Scientist: The target is a halobacterial output domain-containing protein from Natrialbaceae, possibly just one domain of it: MHPALATALDRIAARKGCAPTALPPLYEAVDPEALAAVLESNPDVTVRFEYAGYRVVLGPGPDEVGVIDSRG

The starting design is an antibody Fv: VH: QVQLQQSGPGLVKPSQTLSLTCGISGDSTKKKIIIWNWLRQSPSRGLEWLGRTIIFDSVKNDYAVSMKSRITINPDTSRNQFSLQLNSVTPEDTAVYYCAREAFEEDSNDPDGFGVWGRGTLVTVSS VL: QSVLTQPPSASGTPGQRVTISCSGSSSNKIGDNVNWYQQVPGKPPKLLIYYNNKRPSGVSDRFSGSKSGTSASLAISGLQSEDEADYYCEALVSGVSDAVFGGGTKLTVL

Here is the predicted structure of the unmutated complex.
């Protein structure tokens, strides 16, 4: 699993107060292998998806991770 | 150091539109994703979150449920600012209005939460 | 009237420790992550505590936060006259789609 994606899942689990294994299946939101390939081959890219009630923003770069609660 | 400068009229008549602007100055923090918020504070209602814009991703705005029908937040990245419009105001909209910067990384130098605030703008809604 | 309840006031003498609570209800349970803000009269709020117990850079370690199930607490140790201010909690709550601030606590330093 790409490190940025793992970081995002850990933050979502922490905010929900659960173990990462209790989160919904990731494949229902994204293809993790395709996402990792895009992030690794494109240093300036940002990837965005919704997962488990959060907006996830990854990149650019391996250290940029955003987990934005859904409001409104 | 990031600073927020608010501008806009302090007096608005009932049924009109309240319009405020928040200018952003100081550092471009290296971070690519910034969330810009509007809040307000009044003696009767306390602190209220009104809405936010996430500039990085094709304008994605979240609005407070109570405000959705009347509120618009517009980013203007070319002028490094963002605005608030609140339609059909009543005296209950009288408050000090704040813009605020929200980070979404866990970083003690740029913490998650409303870490940078404008000075506030008192807006009075009265005939 | 906020769905997050804080005591309207608190007081202490210099050097004492004061705590301020923040709680939801059975219908509007406080979310997992609570932020705290200090507001000195005439100024905007200032972030003191985020994610229940973390301090931004530049915030004194006299300020600490904690969370226990249904409530959160801000503690101020070694109370000083400049701590006289309003204090607000902020969190997501169940049943509300918005960020919610508590009603605020006015701290008086005697």

How does it sit?

Colleague: Everything I describe, structures and outcomes alike, comes from prediction, and real binding may differ. Numbering runs sequentially along each chain.

Heavy-chain I33, I35, I54 and F104 cover a strand surface formed by the target's V57, V65, G66 and I68. Around it, heavy-chain D57, D62, E102 and D112 pair with the target's R48, R55, R71 and R15, respectively, while heavy-chain R52 pairs with target D69. The light chain meets the helix at R15 and the tail at D69 and G72.

Scientist: What happens in the first trial, with heavy-chain K32->F and R52->Y?

Colleague: It gives a poorer predicted binder. K32 has no steady contact, but R52, in CDR-H2, makes a salt bridge and a backbone hydrogen bond to target D69. Tyrosine cannot supply that charge, which may matter, though the variant's placement is too uncertain to tell.

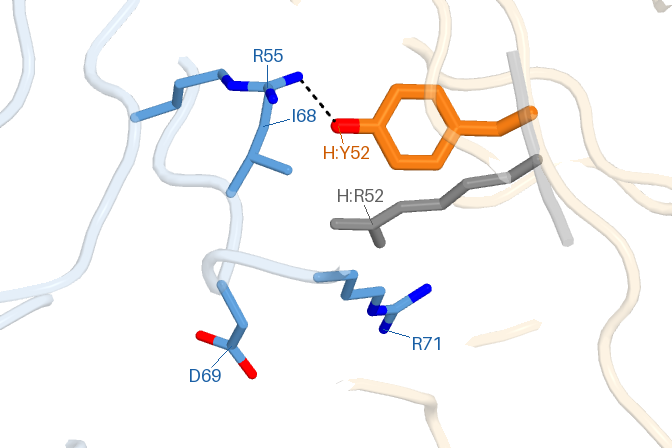
Heavy-chain R52->Y near target R55, I68, D69 and R71, with the old side chain gray, the new one orange and target residues blue. Dashes in these pictures mark polar contacts in a single prediction; the text follows the consensus of the predictions, so the two can differ.

Scientist: And light-chain D32->P with S97->G?

Colleague: That is also a poorer predicted binder, with no reliable position on the target. D32 rests against target R15, and S97 makes a backbone hydrogen bond with target G72. Proline restricts a backbone and glycine loosens it, so either could disturb its loop.

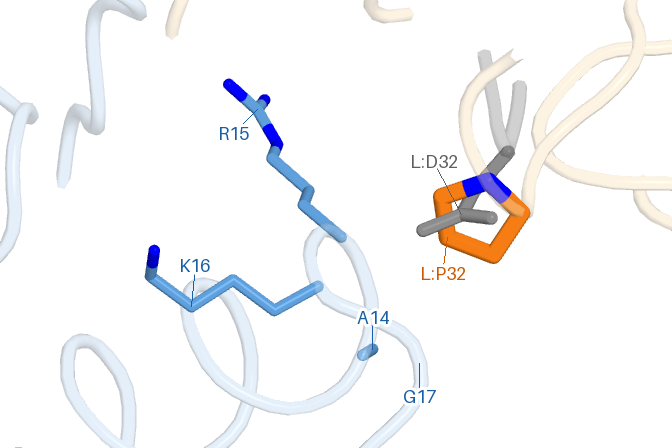
Light-chain D32->P beside target A14, R15, K16 and G17.

Scientist: What about heavy-chain R52->Q, D57->W and E102->S?

Colleague: The result is a poorer predicted binder. These residues form salt bridges with the target's D69, R48 and R71, respectively, and every replacement is neutral. Lost charge pairing is a plausible cause, but the new contacts cannot be resolved.

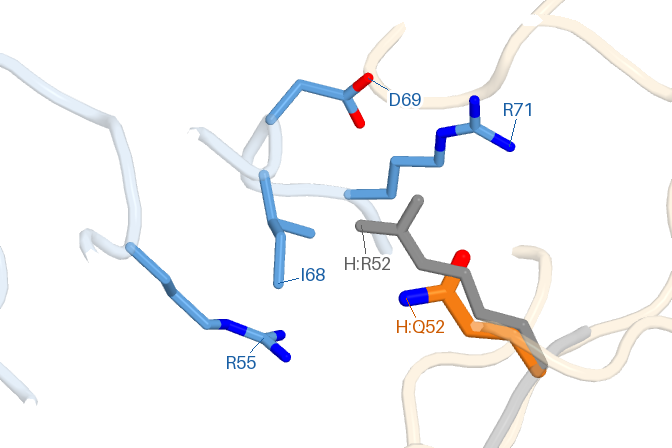
Heavy-chain R52->Q overlaid on the earlier pose, near target R55, I68, D69 and R71.

Scientist: Heavy-chain I35->Y with light-chain Y51->Q?

Colleague: A poorer predicted binder, whose docking is uncertain. I35 lies against target I68, while Y51 both leans on and hydrogen-bonds to target R15. Tyrosine may fit badly in the isoleucine's place, and glutamine offers the arginine no flat ring.

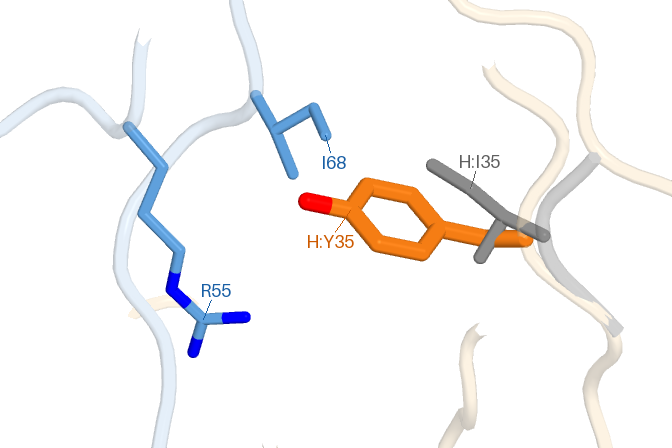
Heavy-chain I35->Y overlaid on the earlier pose, with target R55 and I68.

Scientist: How does heavy-chain I33->T do with light-chain N33->D?

Colleague: Together they make a poorer predicted binder. I33 covers target V57, and N33 only grazes target R15. Threonine may weaken the nonpolar contact, but with no dependable model of the complex, I cannot separate the substitutions.

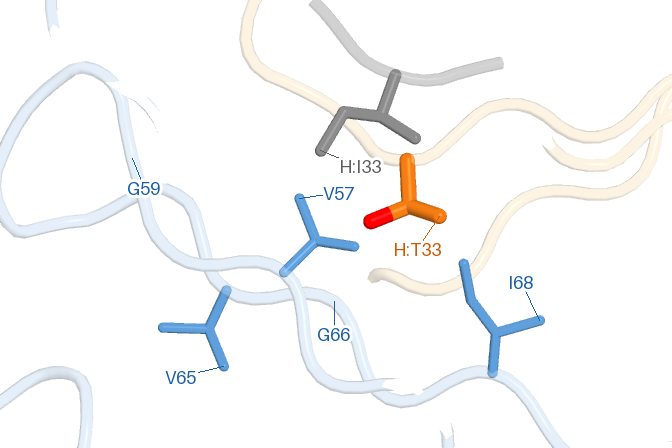
Heavy-chain I33->T overlaid on the earlier pose, near target V57, G59, V65, G66 and I68.

Scientist: Suppose heavy-chain R52->I comes with light-chain D32->W and Y51->D.

Colleague: Then we have a poorer predicted binder, again without a settled position. Isoleucine cannot reproduce R52's bonds to target D69, and both light-chain substitutions reshape the surface holding target R15. Aspartate suits an arginine's charge but may not make up for Y51's ring.

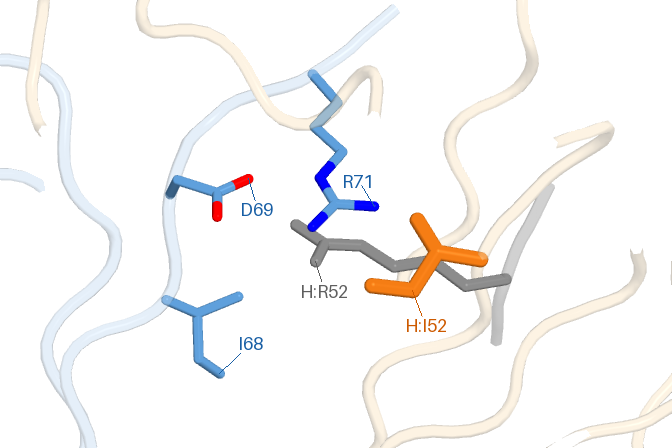
Heavy-chain R52->I overlaid on the earlier pose, beside target I68, D69 and R71.

Scientist: What do heavy-chain N37->Y and F114->G do?

Colleague: They yield a poorer predicted binder. Both original residues merely brush target R71, and the variant cannot be placed reliably, so contacts explain little. Adding one ring and removing another might upset the antibody's own packing.

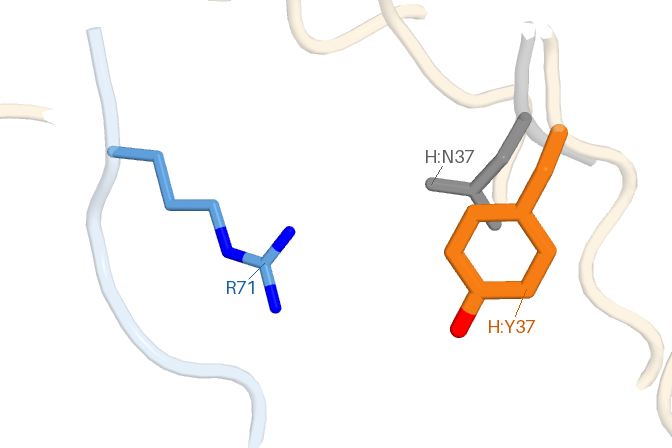
Heavy-chain N37->Y overlaid on the earlier pose, with target R71.

Scientist: And heavy-chain I54->G with D57->Q?

Colleague: This pair is a poorer predicted binder too. Glycine removes the side chain covering target I68, and glutamine removes the charge facing target R48. Either loss could contribute, though the new arrangement is unclear.

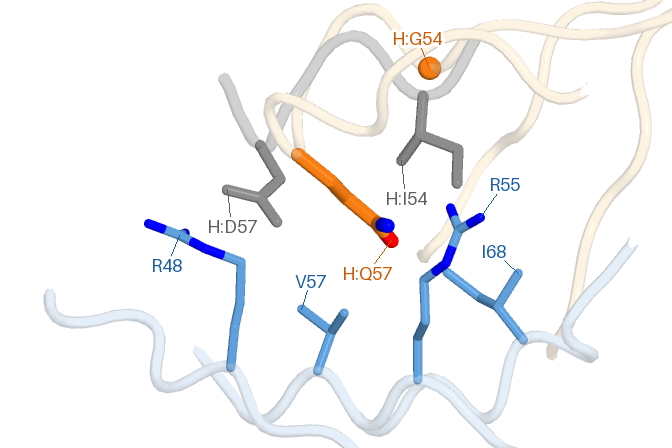
Heavy-chain I54->G and D57->Q overlaid on the earlier pose, near target R48, R55, V57 and I68.

Scientist: What about heavy-chain I35->L and light-chain L92->F?

Colleague: The variant is a poorer predicted binder, with no trustworthy docking. I35 contacts target I68, and L92 contacts target D69. Both replacements stay hydrophobic, which suggests that shape matters at one or both positions.

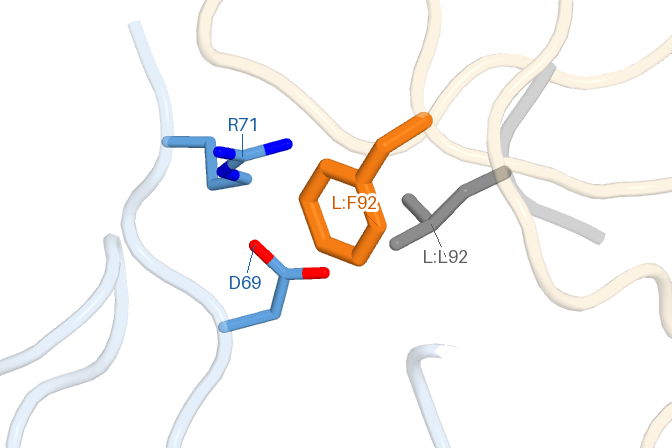
Light-chain L92->F beside target D69 and R71.

Scientist: How about heavy-chain D57->S, D107->G and S108->T?

Colleague: That is a better predicted binder, and it becomes the running best. S57 hydrogen-bonds to target R48 in place of the salt bridge, so this position can do without a charge. In CDR-H3, T108 rests against target R11, whereas serine had no steady contact. Position 107 has none before or after, though glycine may let the loop bend differently.

The pose shifts too: light-chain D32 reaches target K16, while heavy-chain I35 leaves target I68 and heavy-chain D112 loses its salt bridge to target R15. No substitution can be credited alone.

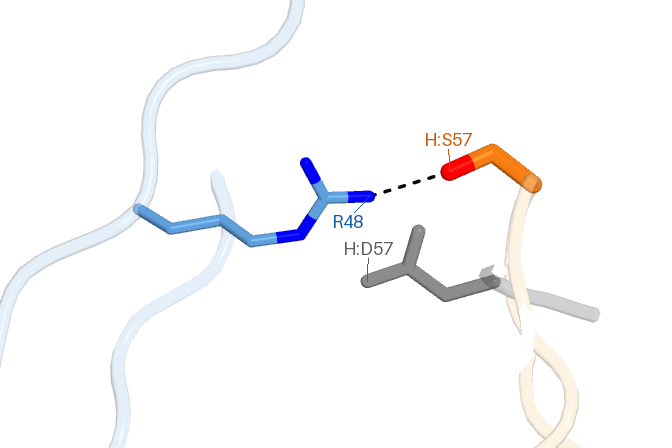
Heavy-chain D57->S beside target R48, with the old binder overlaid on the new pose.

Scientist: On that background, what of heavy-chain K32->D and light-chain D32->Q?

Colleague: They make a poorer predicted binder. In the running best, K32 pairs with target E64 and D32 with target K16. The substitutions reverse the first charge and erase the second, which may be why the variant finds no clear position.

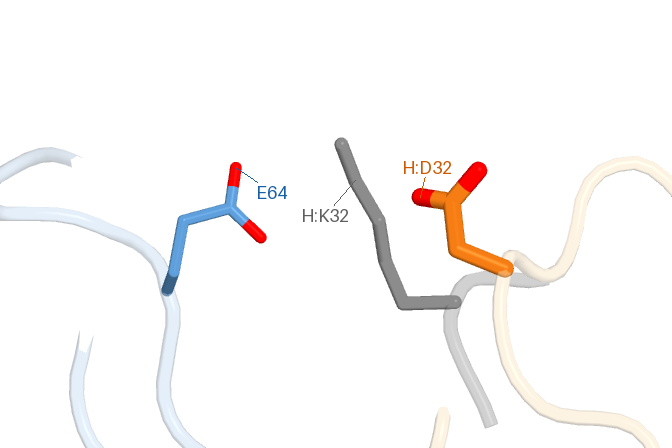
Heavy-chain K32->D overlaid on the earlier pose, with target E64.

Scientist: And heavy-chain R52->K and D110->E, with light-chain Y51->D?

Colleague: A far poorer predicted binder, with unresolved contacts. In the running best, D110 makes salt bridges with target R11 and R15 and hydrogen-bonds to the backbone of target V67, while R52 holds target D69. Their replacements keep the charges but change the geometry, which could matter. So could losing Y51's ring against target R15.

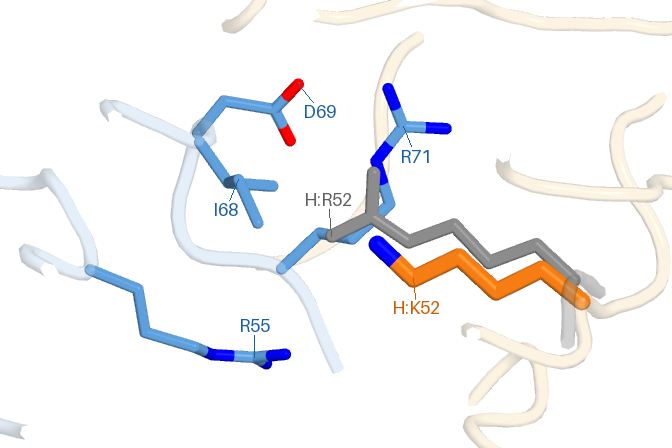
Heavy-chain R52->K overlaid on the earlier pose, near target R55, I68, D69 and R71.

Scientist: What happens with heavy-chain K60->E and light-chain N33->E?

Colleague: We get a better predicted binder, and both carry forward. K60 only skims target R55, a like charge, whereas E60 forms salt bridges with target R48 and R55. N33 hardly reaches target R15 and Y54, whereas E33 pairs with R15 and hydrogen-bonds to Y54. Both glutamates seem to suit these basic surroundings. Heavy-chain I33, I35 and F56 also gain contact with the target's V57, I68 and R48, respectively.

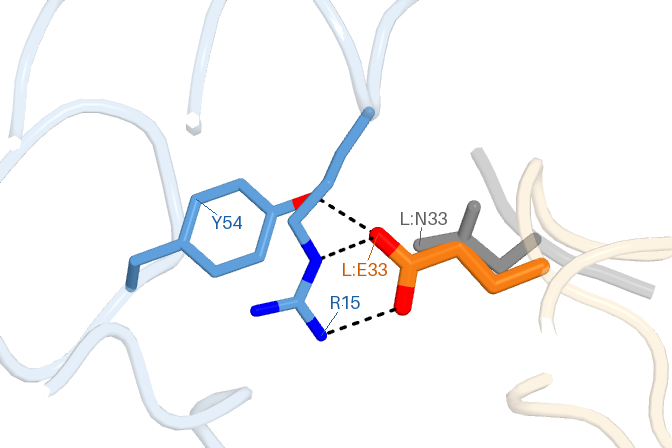
Light-chain N33->E beside target R15 and Y54.

Scientist: And heavy-chain S58->T with D112->A?

Colleague: This is a far better predicted binder and the new running best. Neither position has a steady target contact before or after. Elsewhere, heavy-chain T108 gains a hydrogen bond to target R11, and heavy-chain D62 stops pressing against target R71. That hardly explains so large a gain. Perhaps removing an aspartate that had lost its target partner helps CDR-H3 settle, but the threonine could contribute too.

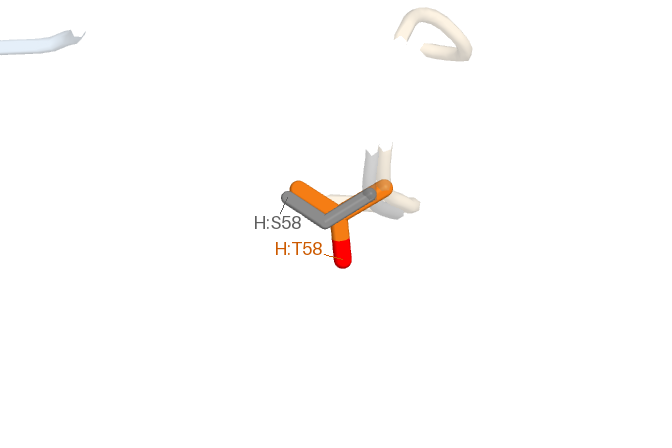
Heavy-chain S58->T, with no target residue close enough to be drawn.

Scientist: What about heavy-chain R52->D with light-chain D32->Y?

Colleague: That makes a far poorer predicted binder. R52 sits near the like charges of target R55 and R71, yet D52 scarcely reaches R71 and loses the bonds to target D69. Y32 rests on target K16, which D32 now only grazes. Other contacts shuffle, with heavy-chain I35 and F56 leaving target I68 and T46. Losing the hold on D69 fits every trial that replaces R52, although none changes it alone.

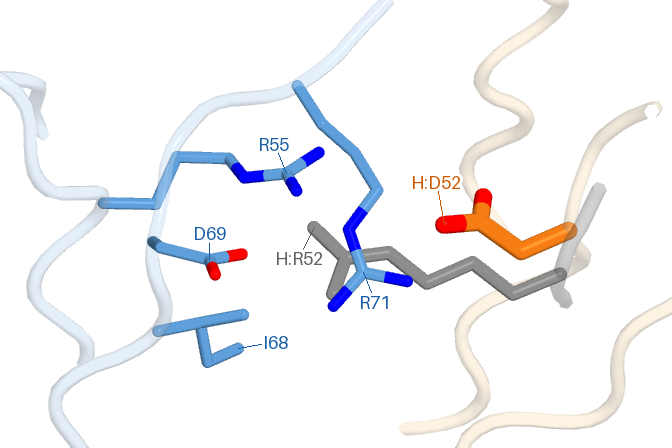
Heavy-chain R52->D near target R55, I68, D69 and R71.

Scientist: And light-chain E33->D, S97->R and D98->Q?

Colleague: It is about as good a predicted binder, so the running best stays. D33 keeps the salt bridge to target R15 but loses the hydrogen bond to target Y54, which light-chain D32 picks up. R97 keeps the backbone bond to target G72, and position 98 stays peripheral, brushing target R71 instead of G72. Heavy-chain T108 loses its hydrogen bond to target R11, and heavy-chain D110 its salt bridge to target R15, so gains and losses may cancel.

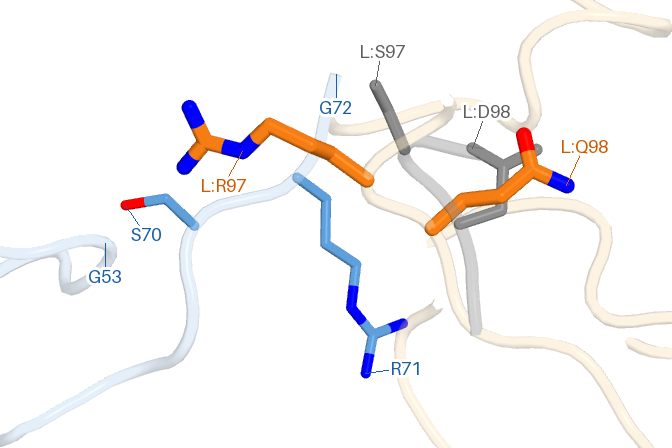
Light-chain S97->R and D98->Q near target G53, S70, R71 and G72.

Scientist: Which design is best overall?

Colleague: The one carrying heavy-chain D57->S, S58->T, K60->E, D107->G, S108->T and D112->A, plus light-chain N33->E. It is a far better predicted binder than the start, with a confidently modelled interface.

Its sequence is: VH: QVQLQQSGPGLVKPSQTLSLTCGISGDSTKKKIIIWNWLRQSPSRGLEWLGRTIIFSTVENDYAVSMKSRITINPDTSRNQFSLQLNSVTPEDTAVYYCAREAFEEGTNDPAGFGVWGRGTLVTVSS VL: QSVLTQPPSASGTPGQRVTISCSGSSSNKIGDEVNWYQQVPGKPPKLLIYYNNKRPSGVSDRFSGSKSGTSASLAISGLQSEDEADYYCEALVSGVSDAVFGGGTKLTVL

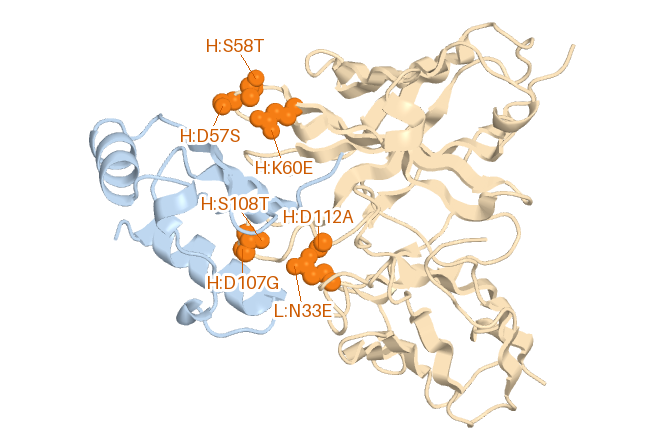
The final complex, with the target pale blue, the binder pale orange and side chains that differ from the start as orange spheres.

Scientist: So what does this target want from a binder?

Colleague: The predictions favor a hydrophobic center ringed by well-placed charges. Heavy-chain I33, I35, I54, F56 and P111 cover the target's strands around V57 and I68. Acids meet its arginines: heavy-chain E60 and D62 at the R48 and R55 patch, heavy-chain D110 at R11 and R15, and light-chain E33 at R15. Heavy-chain T108 and light-chain Y51 add packing and hydrogen bonds at R11 and R15, respectively. At the tail, they favor heavy-chain R52 on target D69, heavy-chain W49 and light-chain L92 against R71, and backbone bonding to G72.

They discourage replacing heavy-chain R52, reshaping the central isoleucines or giving up light-chain Y51's ring, though each warning rests on combined substitutions. Nor do they favor acid everywhere: the best design drops the aspartates at heavy-chain 57, 107 and 112 and adds glutamates where they reach an arginine.